The target is a leucine rich repeat variant from Micrococcales.

Target sequence: MADLAEYADSQLLEDPRTVPLVLRAAESSDDAEVLDNLARCGVTSEVLRKIAHNPAAAEHPLEHLIDLDQRWMTYPVTRRTDLTAEFIDRIARRLTDRTAIFHASSAPRASDETLRYLAGHPSAPPATAEQVAERLGATTMTAA

Starting minibinder: PSLEDVDKMTAKQLVAFIRANAEKYGVEIDDDLRALLEEVENNPDYDEESVIPMLQFYAKKIVRKIQAQ

Predicted starting complex, target first:
Amino acid sequence: MADLAEYADSQLLEDPRTVPLVLRAAESSDDAEVLDNLARCGVTSEVLRKIAHNPAAAEHPLEHLIDLDQRWMTYPVTRRTDLTAEFIDRIARRLTDRTAIFHASSAPRASDETLRYLAGHPSAPPATAEQVAERLGATTMTAA
Amino acid sequence: PSLEDVDKMTAKQLVAFIRANAEKYGVEIDDDLRALLEEVENNPDYDEESVIPMLQFYAKKIVRKIQAQ
């Protein structure tokens, strides 16, 4: 029985004795339901970051991580090479944070359409357009 | 320094590198970069992973200008 699923929305996750178990589960569990439950409760940012790096994390908990904190969760999620271009596009279109938009524009699985969308985003920092131009084959290195 | 060296730098090393070299090699410190530099310099609890990608982008821009000489 996965005891951590039982604690999914409990203040017991703030107990010093359970913190190592929660971190271990986030890092090492191969059970997508456990990871989804952890992502849905009020765990610390350290736990969320470990879930983002866990290859067993399914798309739903990853989307939830982005919704919780775009700024620091977008990079670890969108750099994963096991995600589809369609999933990356869906994430990219929900972003509003300037740093997250730049991070998504570095996603290896982002399609050209997604990259152009990010470069044109009203909140995008200017560096986003520069990075997208480099990825699409424009010669921004010689201009810089 | 090489582009590979940039990939190995910490956030503090990237900030130091950018501060030391951006003006010399003509890389503008815009508002977004300045905010990240100040975040690392002034917030003892900054999130390393969240600041690294943009810092690396600007550091690599500087490296490319150094190598073009």
């Amino acid at each position: 029985m996965a005891d951590l699923a039982e604690y999914a929305d409990s203040q017991l996750l703030e107990d010093p004795r359970t913190v190592p178990l929660v971190l271990r589960a986030a890092e090492s569990s191969d059970d997508a339901e456990v990871l989804d439950n952890l992502a849905r409760c009020g765990v610390t940012s350290e736990v969320l970051r470990k879930i983002a790096h866990n290859p067993a994390a399914a798309e739903h908990p990853l989307e939830h991580l982005i919704d919780l904190d775009q700024r620091w969760m977008t990079y670890p999620v969108t750099r994963r090479t096991d995600l589809t271009a369609e999933f990356i596009d869906r994430i990219a279109r929900r972003l509003t944070d300037r740093t997250a938009i730049f991070h998504a524009s570095s996603a290896p699985r982002a399609s050209d359409e997604t990259l152009r969308y990010l470069a044109g985003h009203p909140s995008a920092p200017p560096a986003t357009a520069e990075q997208v131009a480099e990825r699409l084959g424009a010669t921004t290195m010689t201009a810089a | 320094p090489s582009l590979e060296d940039v990939d190995k730098m910490t956030a503090k090393q990237l900030v130091a590198f950018i501060r030391a070299n951006a003006e010399k090699y003509g890389v503008e410190i815009d508002d977004d970069l300045r905010a990240l530099l100040e975040e690392v310099e002034n917030n003892p609890d900054y999130d390393e992973e969240s600041v690294i990608p943009m810092l690396q982008f600007y550091a690599k821009k500087i490296v490319r200008k150094i190598q073009a000489q």

All structures and effects on binding described here are computed, and none has been measured.

Introducing p.Phe57Ile and p.Lys61His into the binder lowers its predicted affinity. In the starting design, our template, Phe57 on helix 4 rests against the target's Phe102, Ala127, Glu130 and Gln131, while Lys61 forms a salt bridge with that same Glu130. The mutant cannot be placed reliably on the target, plausibly because it gives up both a broad ring and a dependable positive charge.

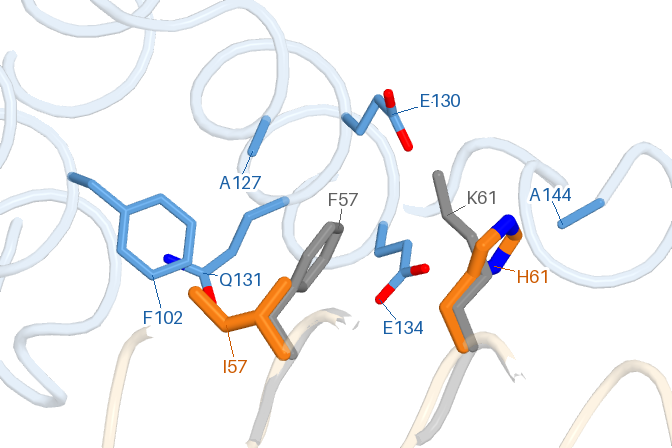
The p.Phe57Ile and p.Lys61His mutant laid onto the template's pose, with old side chains gray, new ones orange, and target residues including Phe102 and Glu130 blue. Only one of the repeated predictions is pictured each time, with dashes for its possible hydrogen bonds; some don't hold up in repeat predictions, and the text doesn't count them.

The p.Met54Ile and p.Tyr58Ser mutant should bind less tightly than the template. On binder helix 4, Met54 touches target Phe102 and Tyr58 covers target Ala127. No convincing complex emerges after the change. Branched isoleucine and small serine may lack the reach to cover this nonpolar patch, and neither is kept.

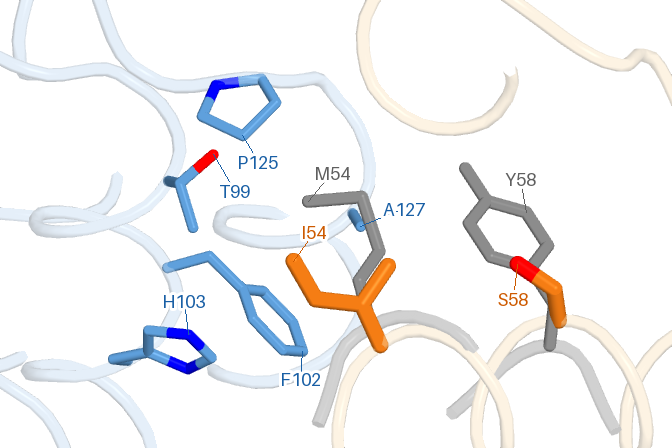
Mutations p.Met54Ile and p.Tyr58Ser near target Phe102, Pro125 and Ala127.

At a glance, p.Glu49Asp with p.Pro53Asp seems neutral for predicted binding. Shortening binder residue 49 preserves contact with target Tyr75 but loses a hydrogen bond to target His53. The binder's new Asp53 gains hydrogen bonds to target His103 and Ser106, and its Asp47 now meets target Trp72. Gains and losses may cancel, and the template stays as it is.

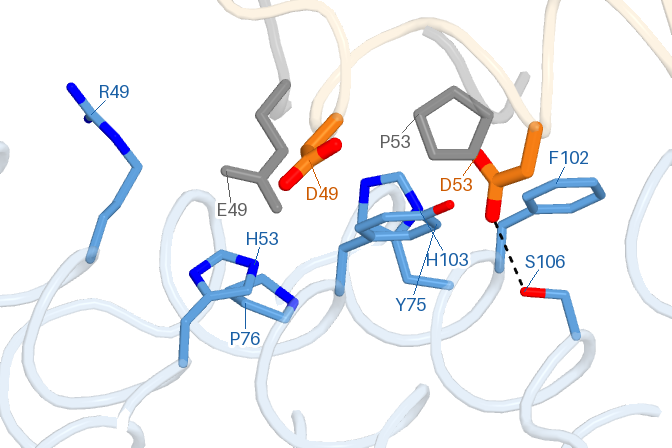
Mutations p.Glu49Asp and p.Pro53Asp with target His53, Tyr75, His103 and Ser106.

With p.Ala35Glu, p.Leu36Arg and p.Ile52Ala, the modeled interaction is greatly reinforced. None of the replaced residues has a lasting contact with the target. Now, on binder helix 3, Glu35 forms a salt bridge with target Arg71, while Arg36 lies against target Trp72 and hydrogen-bonds to target Thr99. Arginine suits such a spot because its flat, charged tip can both cover a ring and donate hydrogen bonds. Binder Ala52 stays out of the interface, though an indirect contribution is possible. This mutant becomes the template.

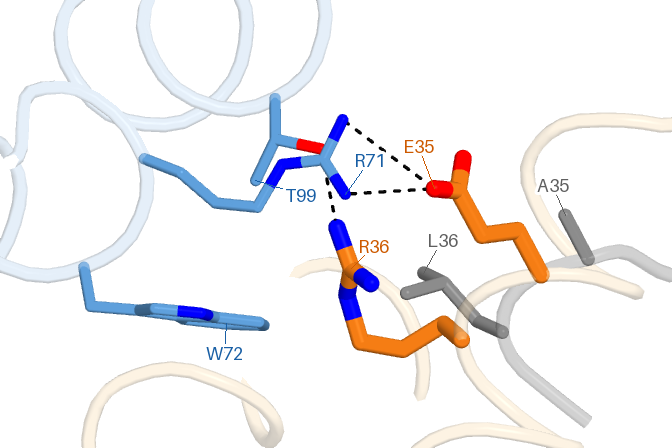
Mutations p.Ala35Glu and p.Leu36Arg beside target Arg71, Trp72 and Thr99.

Binding after p.Glu35Trp and p.Met54Arg is predicted to be much weaker. Tryptophan removes the charge that pairs with target Arg71, and arginine puts a charge where methionine lies against target Phe102. Either could explain why the mutant has no dependable bound position, and both are dropped.

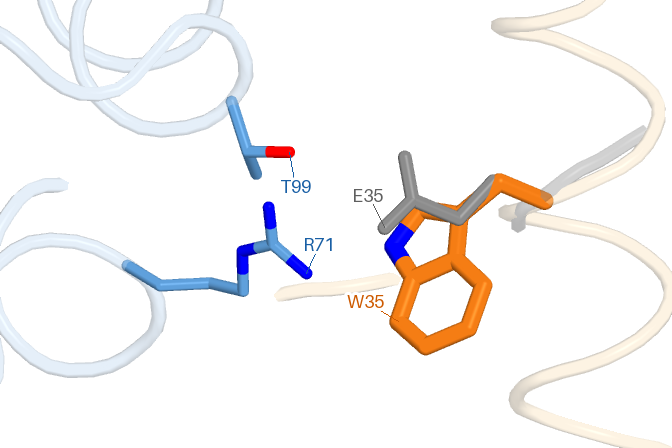
Mutation p.Glu35Trp laid onto the template's pose, near target Arg71 and Thr99.

Introducing p.Ser50His and p.Lys61Glu sharply decreases the expected affinity. The template's small Ser50 sits against target Trp72, where histidine may be crowded. Reversing the charge of binder Lys61 would turn attraction to target Glu130 into repulsion. Both explanations are inferences, since the mutant's placement is uncertain.

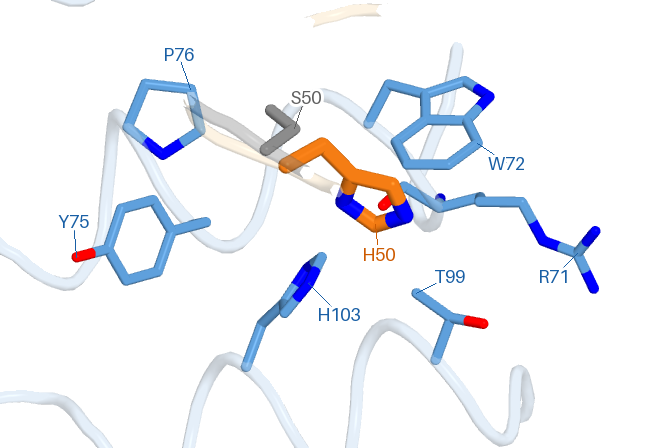
Mutation p.Ser50His superimposed on the template's pose, among target Trp72, Tyr75 and His103.

The p.Asp32Asn and p.Glu39Tyr mutant should bind far less tightly than the template. On binder helix 3, Asp32 pairs with target Arg98 and touches target Pro125, whereas Glu39 has no regular partner. Asparagine keeps roughly the same shape without the charge, so a lost salt bridge is a reasonable suspect. With no trustworthy complex, however, the tyrosine cannot be cleared.

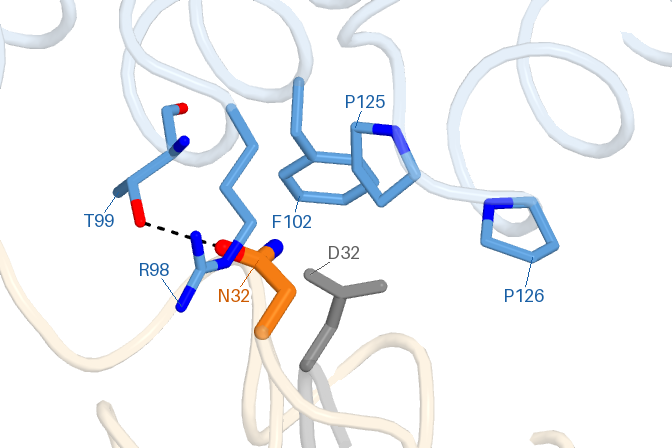
Mutation p.Asp32Asn beside target Arg98 and Pro125.

The combination of p.Tyr58Ile and p.Arg64Lys seems to hurt predicted binding badly. Binder Lys64 forms a salt bridge with target Glu134, which the template's arginine only grazes, but Ile58 loses the tyrosine's contact with target Ala127. Elsewhere, binder Glu49 loses a salt bridge to target Arg79, and binder Asp47 shifts its packing from target Arg49 to Trp72. The new ion pair apparently cannot offset the losses.

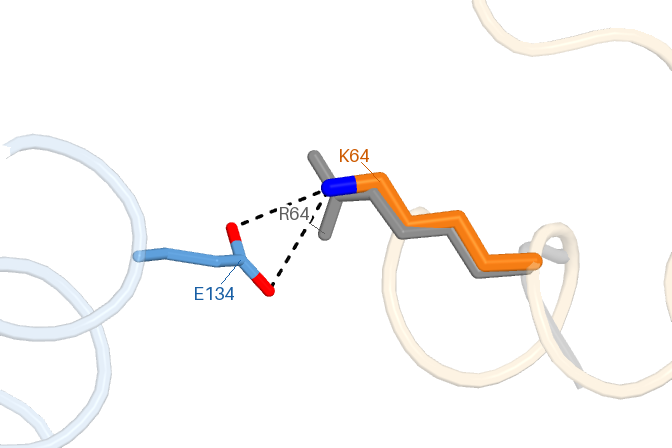
Mutation p.Arg64Lys near target Glu134, with the template laid onto the mutant's pose.

Due to p.Arg36Lys, p.Asp47Ser and p.Phe57Met, the computed interaction is severely undermined. Lysine lacks the flat tip that arginine offers near target Trp72 and Thr99. Serine cannot maintain the binder loop's salt bridge with target Arg49, and methionine replaces the ring beside target Phe102 with a flexible chain. No clear binding arrangement remains to tell these costs apart.

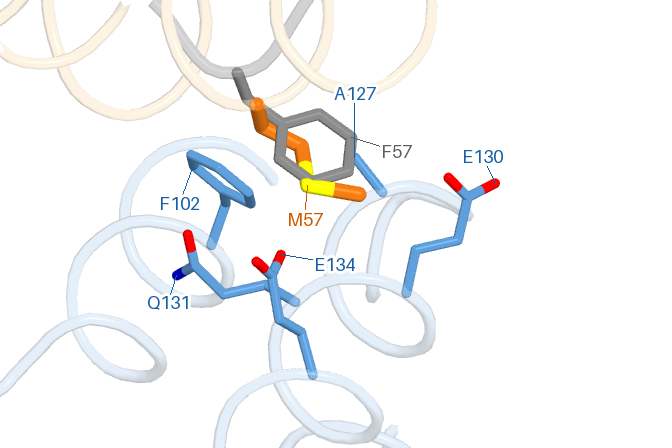
Mutation p.Phe57Met among target Phe102, Ala127, Glu130 and Gln131.

Expected binding after p.Ser50Lys, p.Pro53Ala and p.Phe57Tyr is much weaker. In the template, these helix 4 positions meet target Trp72, the Tyr75 and His103 pair, and the Phe102 patch, respectively. Lysine may be too long, alanine offers less surface than proline, and tyrosine adds a hydroxyl that may not fit. The mutant's docking is too uncertain to settle which matters.

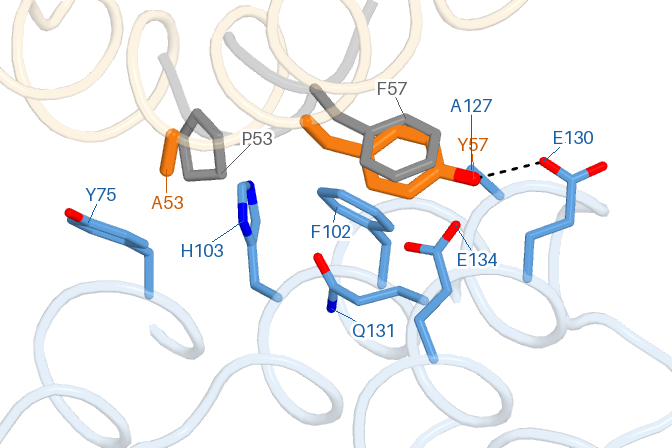
Mutations p.Pro53Ala and p.Phe57Tyr with target Tyr75, Phe102, His103 and Glu130.

Introducing p.Asp47Glu and p.Met54Glu greatly reduces predicted affinity. Binder Glu47 keeps the salt bridge to target Arg49 and reaches target Trp72. Binder Glu54 still touches target Phe102, but holding a carboxylate against a nonpolar ring is probably costly. Target Arg71 also switches from binder Glu35 to Glu39, and binder Glu49 parts from target Arg79. A contact can survive a mutation even when its chemistry no longer suits the surface.

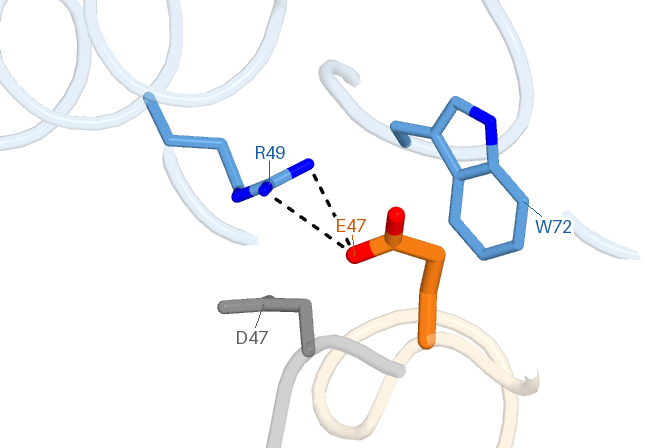
Mutation p.Asp47Glu beside target Arg49 and Trp72.

The p.Glu35Asp and p.Tyr58Glu mutant should hold the target much less tightly than the template does. Binder Asp35 still pairs with target Arg71, while Glu58 only brushes target Ala127. Losing the tyrosine's cover is the likelier cause, consistent with the mutants carrying serine or isoleucine there, although none tests that position alone.

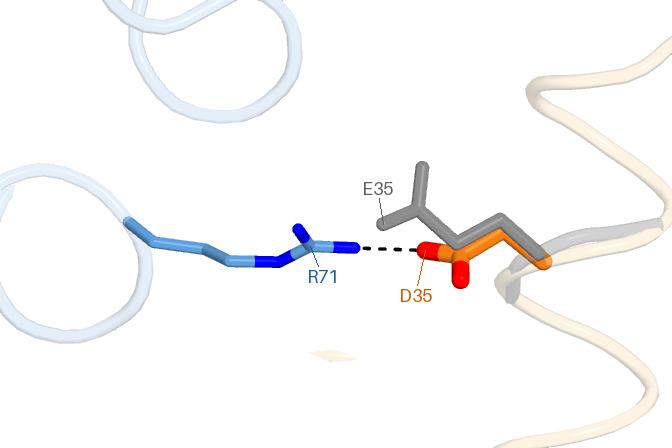
Mutation p.Glu35Asp beside target Arg71.

Pairing p.Glu35Asp with p.Phe57Arg seems very harmful to modeled binding. Aspartate can still reach target Arg71, as the previous mutant shows, but here no credible complex forms. Although arginine might look like a partner for target Glu130, it probably cannot reproduce the phenyl ring's fit against target Phe102 and Ala127. The template is unchanged.

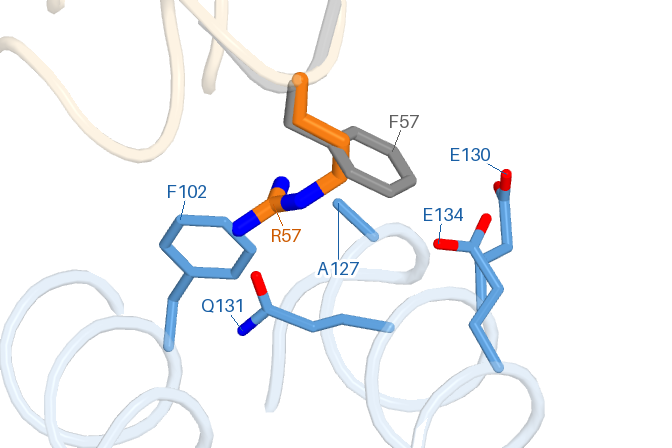
Mutation p.Phe57Arg laid onto the template's pose, near target Phe102, Ala127 and Glu130.

With p.Ser50Thr and p.Pro53Glu, the predicted interaction is reinforced. Binder Thr50, larger by a methyl group, extends its packing from target Trp72 to Tyr75 and His103. Binder Glu53 retains proline's neighbors, adds target Phe102, and hydrogen-bonds to target His103 and Ser106. Meanwhile, binder Arg36 moves its hydrogen bond from target Thr99 to His103, and binder Asp47 meets target Trp72. Either mutation could supply the gain, and both enter the template.

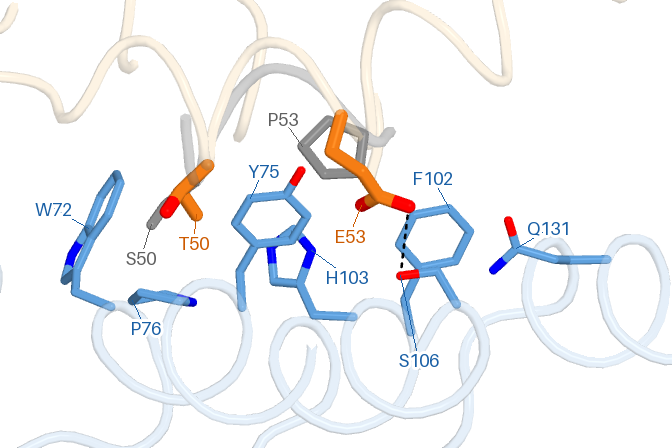
Mutations p.Ser50Thr and p.Pro53Glu with target Trp72, Tyr75, His103 and Ser106.

Binding after p.Asn43Asp and p.Glu53Pro is predicted to be stronger. The restored proline lies against target Tyr75 and His103 without glutamate's hydrogen bonds, and Asp43, in a binder loop, has no persistent target contact. Binder Arg36 returns to target Thr99, binder Asp47 hydrogen-bonds to target Trp72, and binder Glu49 settles against target Arg49. Against this, binder Glu35 and Glu39 lose target Arg71 and Trp72, respectively. These exchanges do not clearly explain the gain. Both mutations are carried into the template.

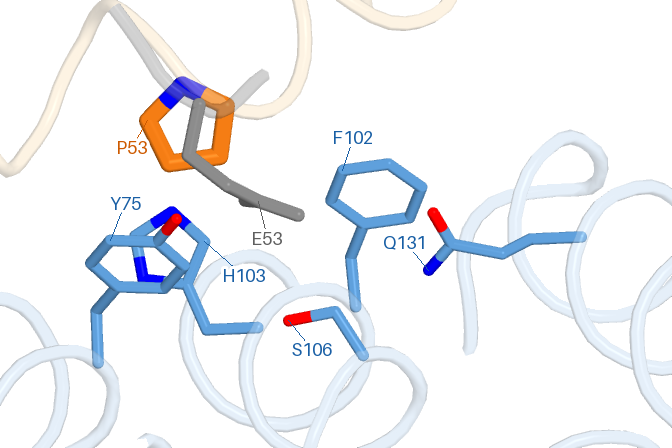
Mutation p.Glu53Pro near target Tyr75, His103 and Ser106.

Introducing p.Glu49Tyr and p.Phe57Leu causes a large drop in computed affinity. The template's Glu49 forms a salt bridge with target Arg49 and lies along target Tyr75 and Pro76. Tyrosine forfeits that charge, and leucine, though hydrophobic, lacks a flat ring to set against target Phe102. Either loss might account for the mutant's poorly defined position.

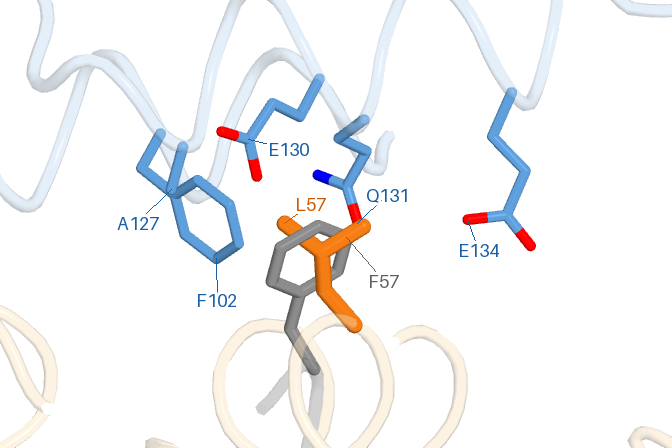
Mutation p.Phe57Leu among target Phe102, Ala127, Glu130 and Gln131.

The p.Asp47Phe and p.Phe57Asn mutant should bind far more weakly than the template. Phenylalanine in the binder loop can supply neither the salt bridge to target Arg49 nor aspartate's hydrogen-bonding groups near target Trp72. Small, polar asparagine probably leaves the target's Phe102 patch poorly covered. No reliable complex results.

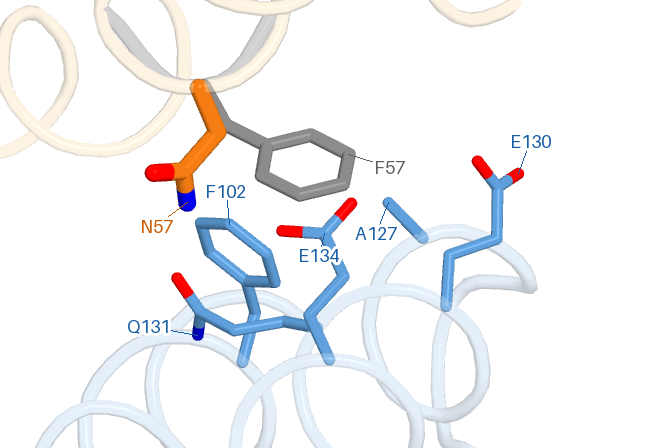
Mutation p.Phe57Asn superimposed on the template's pose, near target Phe102, Ala127 and Gln131.

Taken together, p.Leu37Met, p.Asp45Gly and p.Thr50Ser seem to hurt predicted binding greatly. Binder Ser50 keeps a backbone hydrogen bond with target His103 but loses the contact threonine now makes with target Arg71. Binder residues 37 and 45 have no stable target contact before or after. Glycine may nevertheless loosen the loop, since binder Asp47 loses its hydrogen bond to target Trp72 and binder Glu49 its packing against target Arg49. The template is retained.

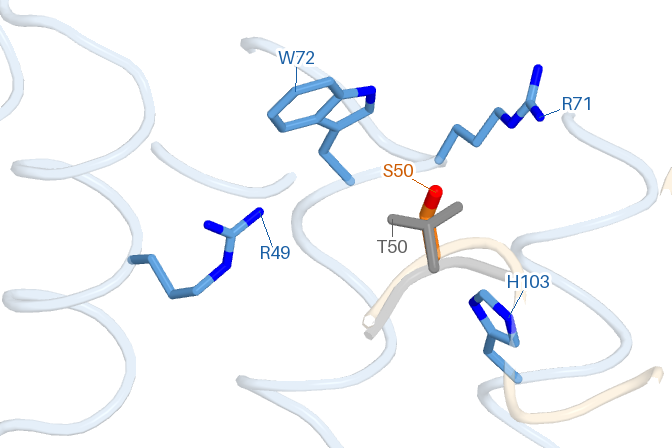
Mutation p.Thr50Ser with target Arg49, Arg71, Trp72 and His103.

The best design overall carries p.Ala35Glu, p.Leu36Arg, p.Asn43Asp, p.Ser50Thr and p.Ile52Ala, and is predicted to bind far better than the starting minibinder.

Final sequence: PSLEDVDKMTAKQLVAFIRANAEKYGVEIDDDLRERLEEVENDPDYDEETVAPMLQFYAKKIVRKIQAQ

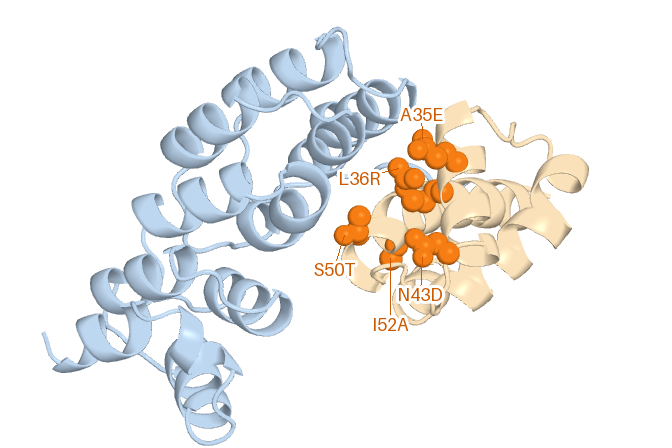
The final complex, with the target pale blue, the binder pale orange, and side chains that differ from the start as orange spheres.

For this target, the predictions favor a nonpolar center on binder helix 4: Met54 against target Phe102, Phe57 spanning target Phe102, Ala127, Glu130 and Gln131, and Tyr58 over target Ala127. Every mutant replacing one of these fares worse, although always alongside other mutations. Binder position 50 appears to suit a compact residue, preferably threonine. Position 53 is more tolerant, accepting proline or an acidic side chain beside target Tyr75 and His103.

Around that center, the predictions favor complementary charges. Binder Asp32 faces target Arg98, binder Asp47 and Glu49 face target Arg49, and a helix 3 glutamate, Glu39 in the final design, pairs with target Arg71. Binder Lys61 and Arg64 answer target Glu130 and Glu134. Binder Arg36, part of the largest gain, hydrogen-bonds to target Thr99 despite the like charge of target Arg71 nearby. The models argue against shrinking or charging the nonpolar center, putting bulk at position 50, and neutralizing or reversing the surrounding charges.